Researcher: The target is 3-hexulose-6-phosphate isomerase: MGNWEYEQMRTIVIDECKKALEAVEADKVQTYLKMITDAEKVFFIGVGRVLLSLEAIAKRYAHLGIRTVVVGQITEPAITQKDILVVGSGSGETLYPAGIARKAKSIGAKIIHIGSNPNSSLREAADLFVRIPVESRAKREDEIHSLQPMTSLFEQALLLFGDTTAMMMIKDRKIDIDSLWEYHANLE

The starting nanobody is: QVQLQESGGGLVQAGGSLRLSCTYSGQDVKIVVLGWFRQAPGKERETVATIPSTGDIAQYADAVKGRFTISRDNAKDTVYLEMNSLKPEDTAVYYCASLSWDRNGLYYTNWGQGTQVTVSS

The predicted pose of the binder on its target:
């Protein structure tokens, strides 16, 4: 038996991710990059596999010299009005990240929501909404449908958005790619 | 469970064309991929073409690229194989198949009973 399941399933995964990233509005990406660049610290919050994608993004951005923080980490510093909180939530209705976003907003931090639902409870707190318009639990008609289980497409597209923006920041900051090893953790 | 029924097989001269059809049905399943496979006497079953149930990016075996086209009509729950420029080497039993999730979240592949295609020289 050939590998037709793997061949078609890998094509589905890659094609869906391509469509998801193509649907992100370019002006939102530019505003996102400016906000990240201008921030003193960049905080990240999400739950489940969304959080795993955000942690990978936080680590990649740290390699670029950005001071990144995962909310709840042992060494978490205080968020201030000079900082940004990036909230990953497809639906925008996840209770814990939404509550933290409201708190951060009250402190004066800027809030970036990366999600699929533009009219979520996070709408009022977010200073920027970056839409990855993929199928969520709310199942909106204008979302990209996915043949993958659960919210896998959102989590994948979020990770790839992070890597894409990292490449853009490497170019914009004129970072010598070979020098990134200077920021790499050396006790690994 | 997914049920698949092929039709459209037959005898055709080399260089000719044929269109296979496969109707599919299932309860409490999400069909992910639909495909056509073939088995010549004494040979292993091989992939001919596959297509996602909701996308349009098809995959083809090298031997049929440019000659065969897979398509689907979701309104009729039917997948098609348009076969052009047929060669004697295309002689085989053609099977329709689906890859799907059942309501228990298990992936499985279901096969039709096959339809004979015979290409005479």
């Amino acid at each position: 038996m050939g590998n037709w399941e793997y061949e078609q399933m890998r094509t589905i995964v890659i094609d869906e991710c391509k469509k998801a990233l193509e649907a992100v509005e370019a002006d939102k990406v530019q505003t996102y990059l400016k906000m990240i660049t201008d921030a003193e610290k960049v905080f990240f919050i999400g739950v489940g596999r969304v959080l795993l994608s955000l942690e990978a993004i936080a680590k990649r951005y740290a390699h670029l010299g950005i001071r990144t923080v995962v909310v709840g980490q042992i060494t978490e510093p205080a968020i201030t009005q000079k900082d940004i909180l990036v909230v990953g939530s497809g639906s925008g209705e996840t209770l814990y990240p939404a509550g933290i976003a409201r708190k951060a907003k009250s402190i004066g931090a800027k809030i970036i929501h990366i999600g699929s639902n533009p009219n979520s409870s996070l709408r009022e707190a977010a200073d920027l909404f970056v839409r990855i318009p993929v199928e969520s639990r709310a199942k909106r008609e204008d979302e990209i449908h996915s043949l993958q289980p659960m919210t896998s497409l959102f989590e994948q597209a979020l990770l790839l958005f992070g890597d894409t923006t990292a490449m853009m920041m490497i170019k914009d900051r004129k970072i010598d790619i070979d020098s990134l090893w200077e920021y790499h953790a050396n006790l690994e | 469970q997914v049920q698949l029924q092929e039709s459209g097989g037959g005898l055709v001269q080399a260089g000719g064309s044929l269109r296979l059809s496969c109707t599919y049905s299932g309860q409490d399943v999400k069909i992910v991929v639909l495909g056509w496979f073939r088995q010549a006497p004494g040979k292993e079953r091989e992939t001919v073409a596959t297509i996602p149930s909701t996308g349009d990016i098809a995959q083809y075996a090298d031997a049929v690229k440019g000659r065969f086209t897979i398509s689907r009509d979701n309104a009729k729950d039917t997948v098609y194989l348009e076969m052009n420029s047929l060669k004697p080497e295309d002689t085989a039993v053609y099977y329709c198949a689906s890859l799907s999730w059942d309501r228990n979240g298990l992936y499985y592949t279901n096969w039709g009973q096959g339809t004979q295609v015979t290409v005479s020289s």

Which site are we discussing?

Modeller: The target's helical stretch from Trp4 to Lys19, plus its loop residues Glu135, Lys139 and His145 through Met150. Numbering is sequential along each chain. All structures and binding changes here are computed predictions, not observations.

Researcher: The starting nanobody has no reliable pose, so its contacts are unknown. Does V33T in CDR1 with S53T in CDR2 improve or spoil binding?

Modeller: It tends to spoil predicted binding. The start remains our reference, the best design so far, on which each mutant is built.

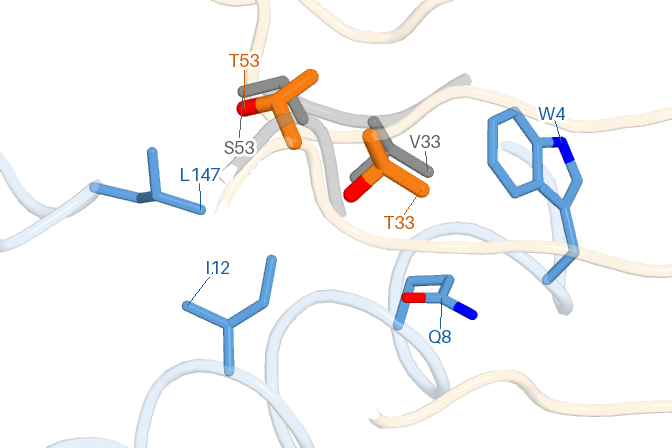
V33T and S53T near target Trp4, Gln8, Ile12 and Leu147, with old side chains gray, new ones orange and target residues blue. Dashes in these pictures mark polar contacts in a single prediction; the text goes by what most predictions agree on, which may be fewer bonds.

Researcher: Does K30N in CDR1 improve on the reference?

Modeller: No, predicted binding declines. Lysine's charge or reach may matter, though the pose remains uncertain.

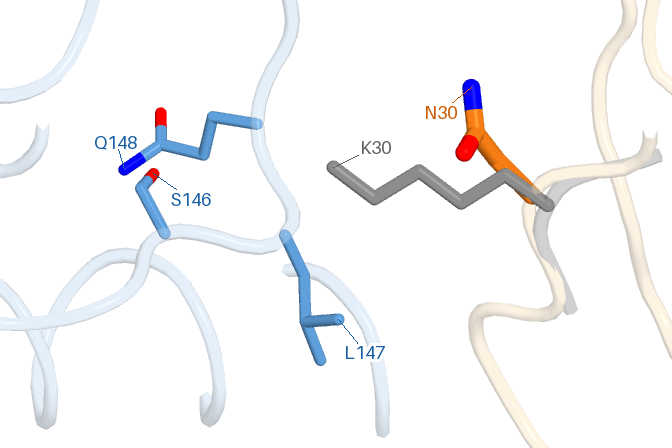
K30N near target Ser146, Leu147 and Gln148.

Researcher: Does V33A with Y107R in CDR3 raise, lower or preserve binding?

Modeller: It is predicted to lower it. Both mutations sacrifice hydrophobic surface, but no dependable contacts explain the result.

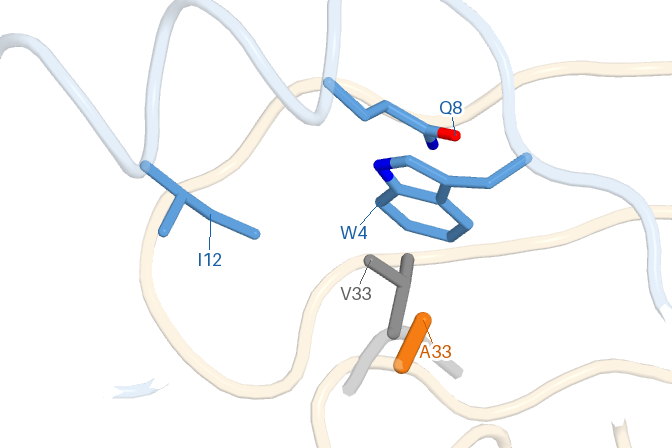
V33A near target Trp4, Gln8 and Ile12.

Researcher: Does binding get better or worse with T54S in CDR2 and L99S in CDR3?

Modeller: Most likely worse, by prediction. Both side chains shrink, and with the pose unresolved, neither can be singled out.

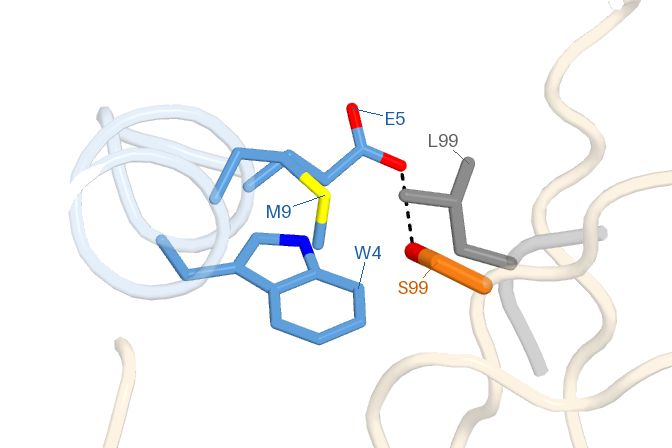
L99S near target Trp4, Glu5 and Met9.

Researcher: Is S53G with T54L an improvement?

Modeller: No, predicted binding is roughly equal, still without a trustworthy pose. The reference stays.

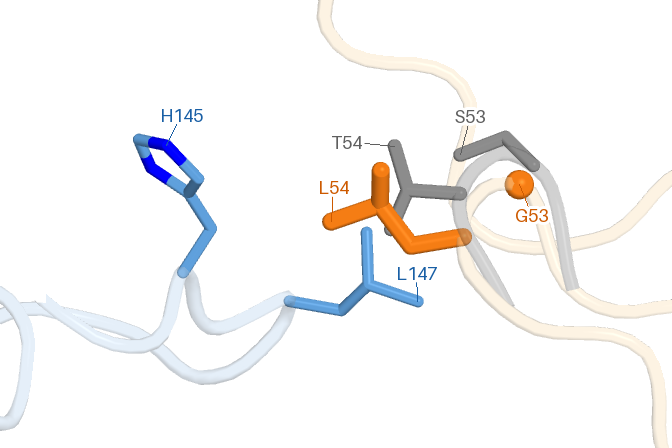
S53G and T54L near target His145 and Leu147.

Researcher: Do V33I, T54L and the CDR3 mutation W101Y together improve or spoil binding?

Modeller: They tend to improve predicted binding, making this the reference. A pose emerges: binder Ile33 nestles against target Trp4, Gln8, Met9 and Ile12, while binder Leu54 rests on target Leu147, which binder Tyr101 grazes. Hydrophobic contact with both helix and loop plausibly anchors the nanobody, though no single mutation can be credited.

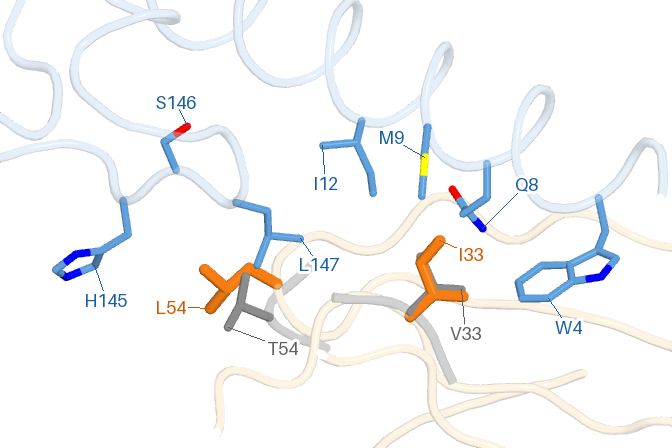
V33I and T54L near target Trp4, Gln8, Met9, Ile12 and Leu147.

Researcher: Binder Ser53 grazes target Leu147, and binder Tyr107 has no lasting contact. Does S53G with Y107W improve on the reference?

Modeller: Yes, predicted binding improves, and both carry forward. Gly53 still grazes target Leu147, while Trp107 lies against target Met9. Binder Leu99 gains target Glu5, and binder Tyr101 meets target Pro149 and hydrogen-bonds to the Leu147 backbone, although binder Ile33 loses target Ile12. The larger ring and flexible glycine may together reseat the interface.

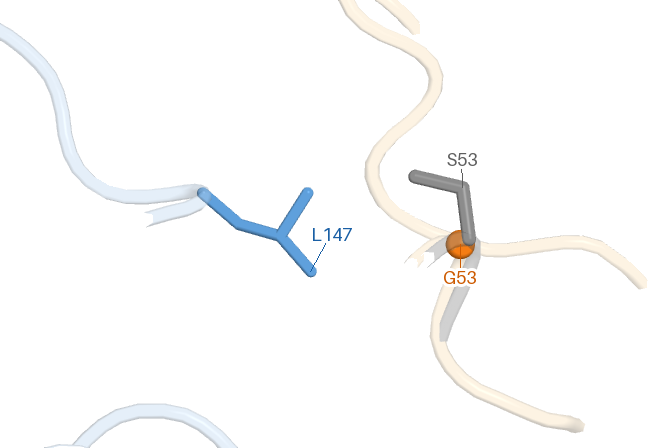
S53G near target Leu147.

Researcher: Next are I31F, G53S and I57T. Binder Ile31 and Gly53 skim target Leu147; binder Ile57 touches target Thr11 and Asp15, its backbone hydrogen-bonding to target Gln8. Better or worse?

Modeller: Worse, the prediction suggests. Thr57 trades packing against target Asp15 for a hydrogen bond, and Phe31 and Ser53 only skim target Leu147. Binder Ile33 regains target Ile12, but binder Leu99 and Tyr101 lose target Glu5 and Pro149, respectively. The lost packing may outweigh the gains.

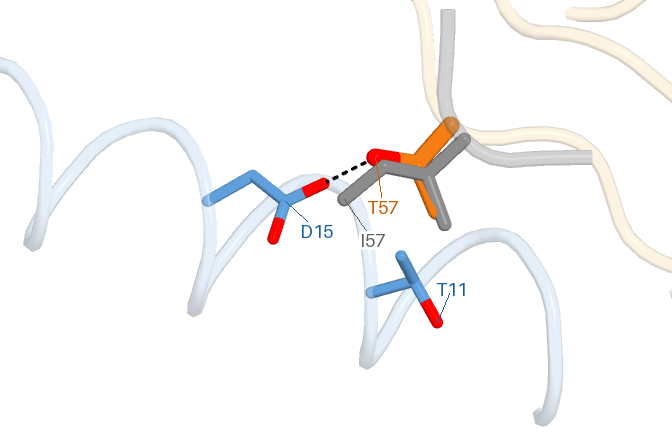
I57T near target Thr11 and Asp15.

Researcher: Binder Leu54 sits against target His145 and Leu147, while binder Leu106 has no stable contact. Is L54M with L106Q an improvement?

Modeller: Yes, a predicted improvement, and the new reference. Met54 adds target Ser146, perhaps because its flexible, unbranched chain follows the loop more closely. Gln106 has no stable contact either, but could contribute indirectly.

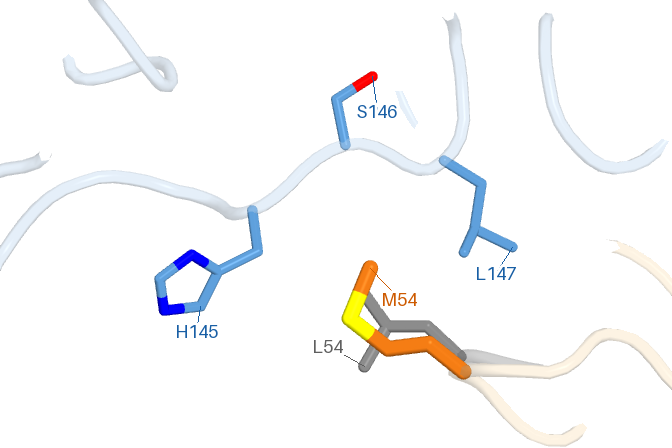
L54M near target His145, Ser146 and Leu147.

Researcher: Consider M54L, Y101W and G105D. Binder Met54 and Tyr101 hold the target loop, while Gly105 has no regular partner. Do these improve or spoil binding?

Modeller: They spoil predicted binding badly. Leu54 loses target Ser146, and Trp101 keeps target Pro149 but loses the hydrogen bond to Leu147. Asp105 brushes target Met150, a poor partner for a charge. Any of these could contribute.

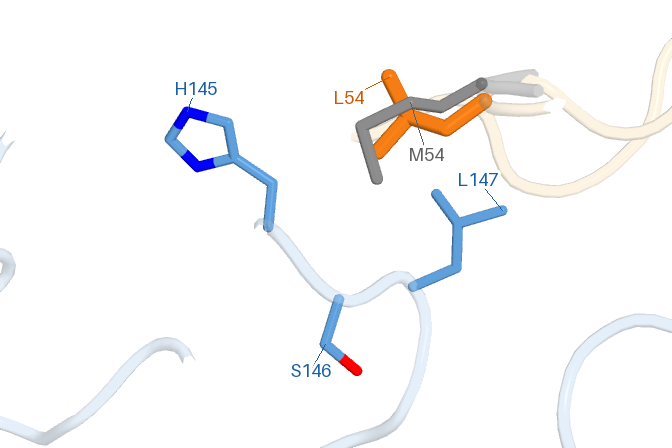
M54L near target His145, Ser146 and Leu147.

Researcher: Binder Leu99 lies against target Glu5 and Met9. Does L99E improve on the reference?

Modeller: No, predicted binding declines sharply, and the pose becomes unreliable. Glutamate probably gives up hydrophobic packing while repelling target Glu5.

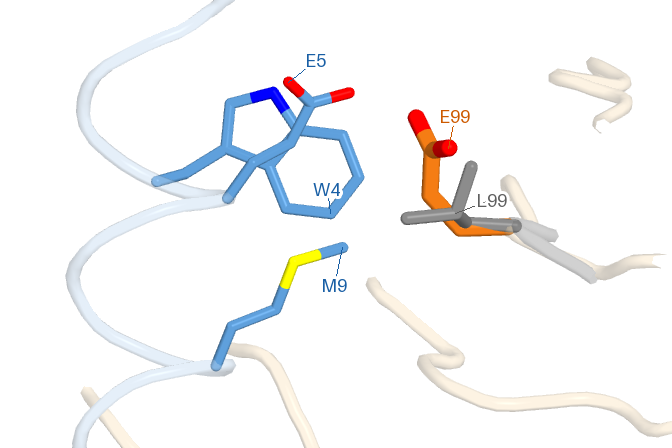
L99E near target Trp4, Glu5 and Met9.

Researcher: Now P52A, L99I and Y101W. Binder Pro52 touches target Ile12, with binder Leu99 on the helix and Tyr101 on the loop. Do they raise, lower or preserve binding?

Modeller: They lower predicted binding greatly. The mutated positions keep their partners, and binder Ile99 and Ile57 even add target Trp4 and Ile12, respectively. However, binder Thr50 loses its hydrogen bonds to target Gln8, and binder Trp107 leaves target Met9. The altered shapes may disturb neighbouring contacts.

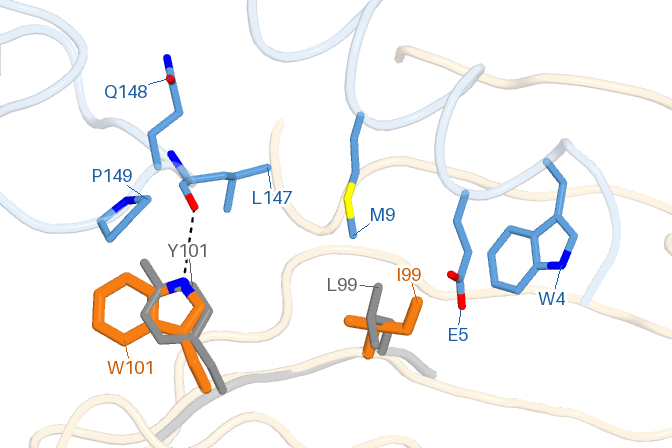
L99I and Y101W near target Trp4, Glu5, Met9, Leu147 and Pro149.

Researcher: Binder Ile33 contacts target Trp4, Gln8 and Met9; binder Met54 spans target His145 to Leu147. Is binding better or worse with I33V and M54N?

Modeller: Far worse, most likely, as modelled. Val33 loses target Met9, Asn54 retains only target Leu147, and binder Thr50 loses its backbone hydrogen bond to target Gln8. The shorter side chains probably leave both patches underfilled.

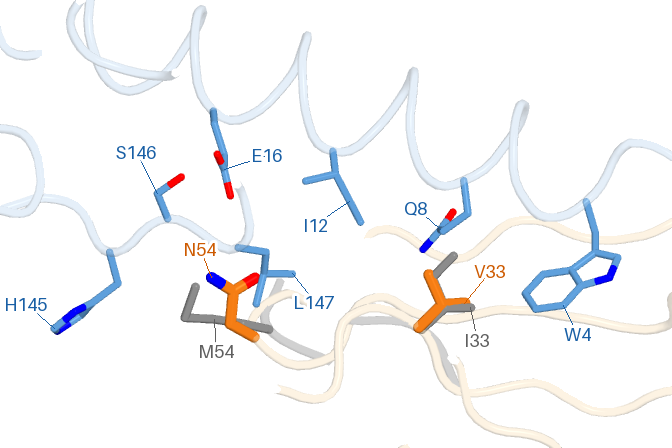
I33V and M54N near target Trp4, Gln8, His145, Ser146 and Leu147.

Researcher: Binder Pro52 rests on target Ile12, and binder Gly53 skims target Leu147. Is P52F with G53D an improvement?

Modeller: No, a large predicted step backward, with no dependable pose. Added bulk, added charge or altered backbone preferences might disrupt CDR2.

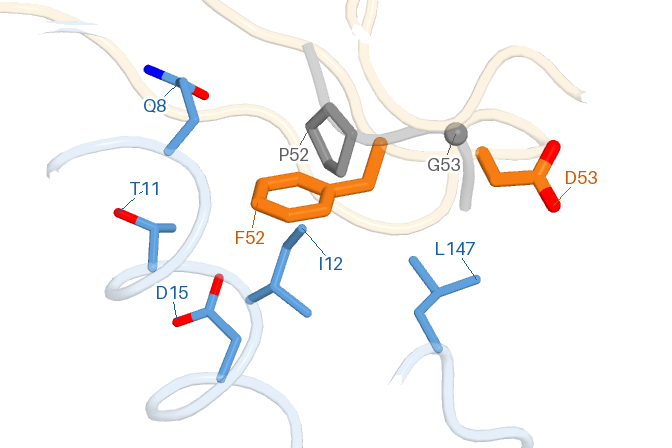
P52F and G53D near target Gln8, Thr11, Ile12, Asp15 and Leu147.

Researcher: Take I33G, I57Q and Y101L, where both binder isoleucines grip the target helix and the tyrosine holds its loop. Do they improve or spoil binding?

Modeller: They spoil predicted binding severely, and the pose shifts. Gly33 only brushes target Trp4 and Gln8, Gln57 disengages, and Leu101 touches target Leu147 without a hydrogen bond. Binder Lys30, Thr47 and Thr50 also lose contacts. New ones, including binder Thr109 with target Glu5 and binder Trp111 with target Met1, apparently cannot compensate.

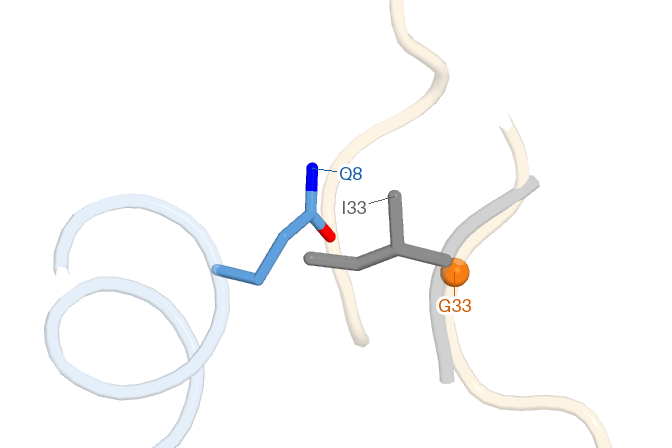
I33G near target Gln8, with the old binder laid onto the new pose.

Researcher: Binder Gly105 has no persistent contact. Does G105L improve on the reference?

Modeller: Yes, predicted binding improves, and the mutation is kept. Leu105 lightly touches target Pro149 and Met150, while binder Thr50 loses its backbone hydrogen bond to target Gln8. Leucine plausibly suits that nonpolar patch, though such faint contacts do not fully explain the gain.

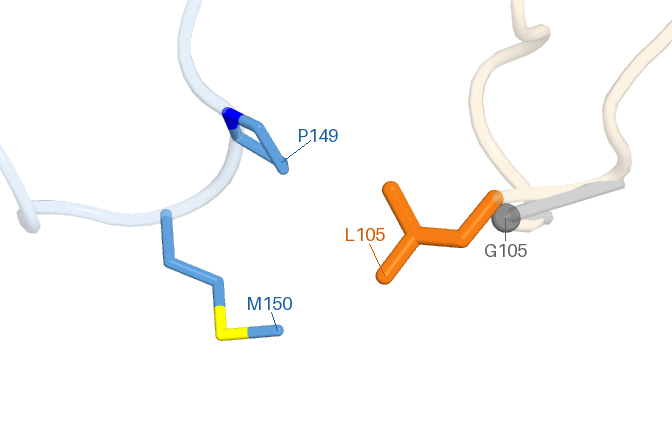
G105L near target Pro149 and Met150.

Researcher: Which design is best overall?

Modeller: That mutant, carrying V33I, S53G, T54M, W101Y, G105L, L106Q and Y107W. It has a confidently modelled interface and is predicted to bind far better than the start: QVQLQESGGGLVQAGGSLRLSCTYSGQDVKIVILGWFRQAPGKERETVATIPGMGDIAQYADAVKGRFTISRDNAKDTVYLEMNSLKPEDTAVYYCASLSYDRNLQWYTNWGQGTQVTVSS

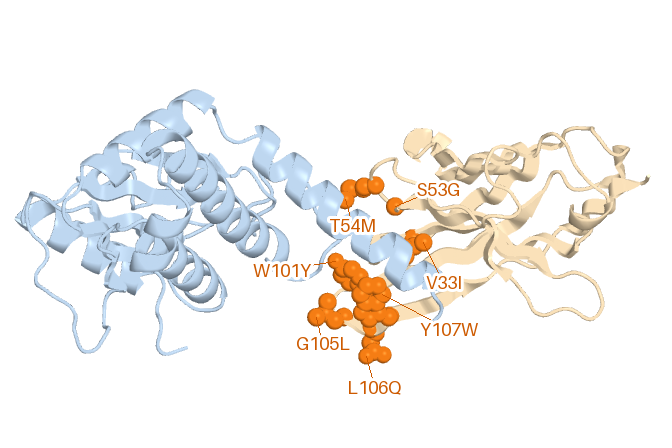
The final complex, target pale blue and binder pale orange, with side chains that differ from the start as orange spheres.

Researcher: What does this target want from a binder?

Modeller: The predictions favor hydrophobic packing across helix and loop, supported by polar contacts. On the helix, binder Ile33, Leu99 and Trp107 cover the patch around target Trp4 and Met9, helped by framework Phe37 and Thr47. Binder Pro52 and Ile57 cover target Ile12, Thr11 and Asp15, while binder Thr50 and Gln59 hydrogen-bond to target Gln8 and Thr11, respectively.

Facing the loop, they favor a flexible methionine at binder position 54, a hydrogen-bonding tyrosine at 101 and a nonpolar leucine at 105, with glycine at 53. Binder Lys30 forms a salt bridge with target Glu135 and a hydrogen bond to the target Ser146 backbone, despite nearby target Lys139.

They disfavor glutamate at binder position 99 and asparagine at 30. Less certainly, because these mutations come in combinations, they disfavor smaller residues at 33, polar ones at 54 or 57, tryptophan at 101 and replacing Pro52.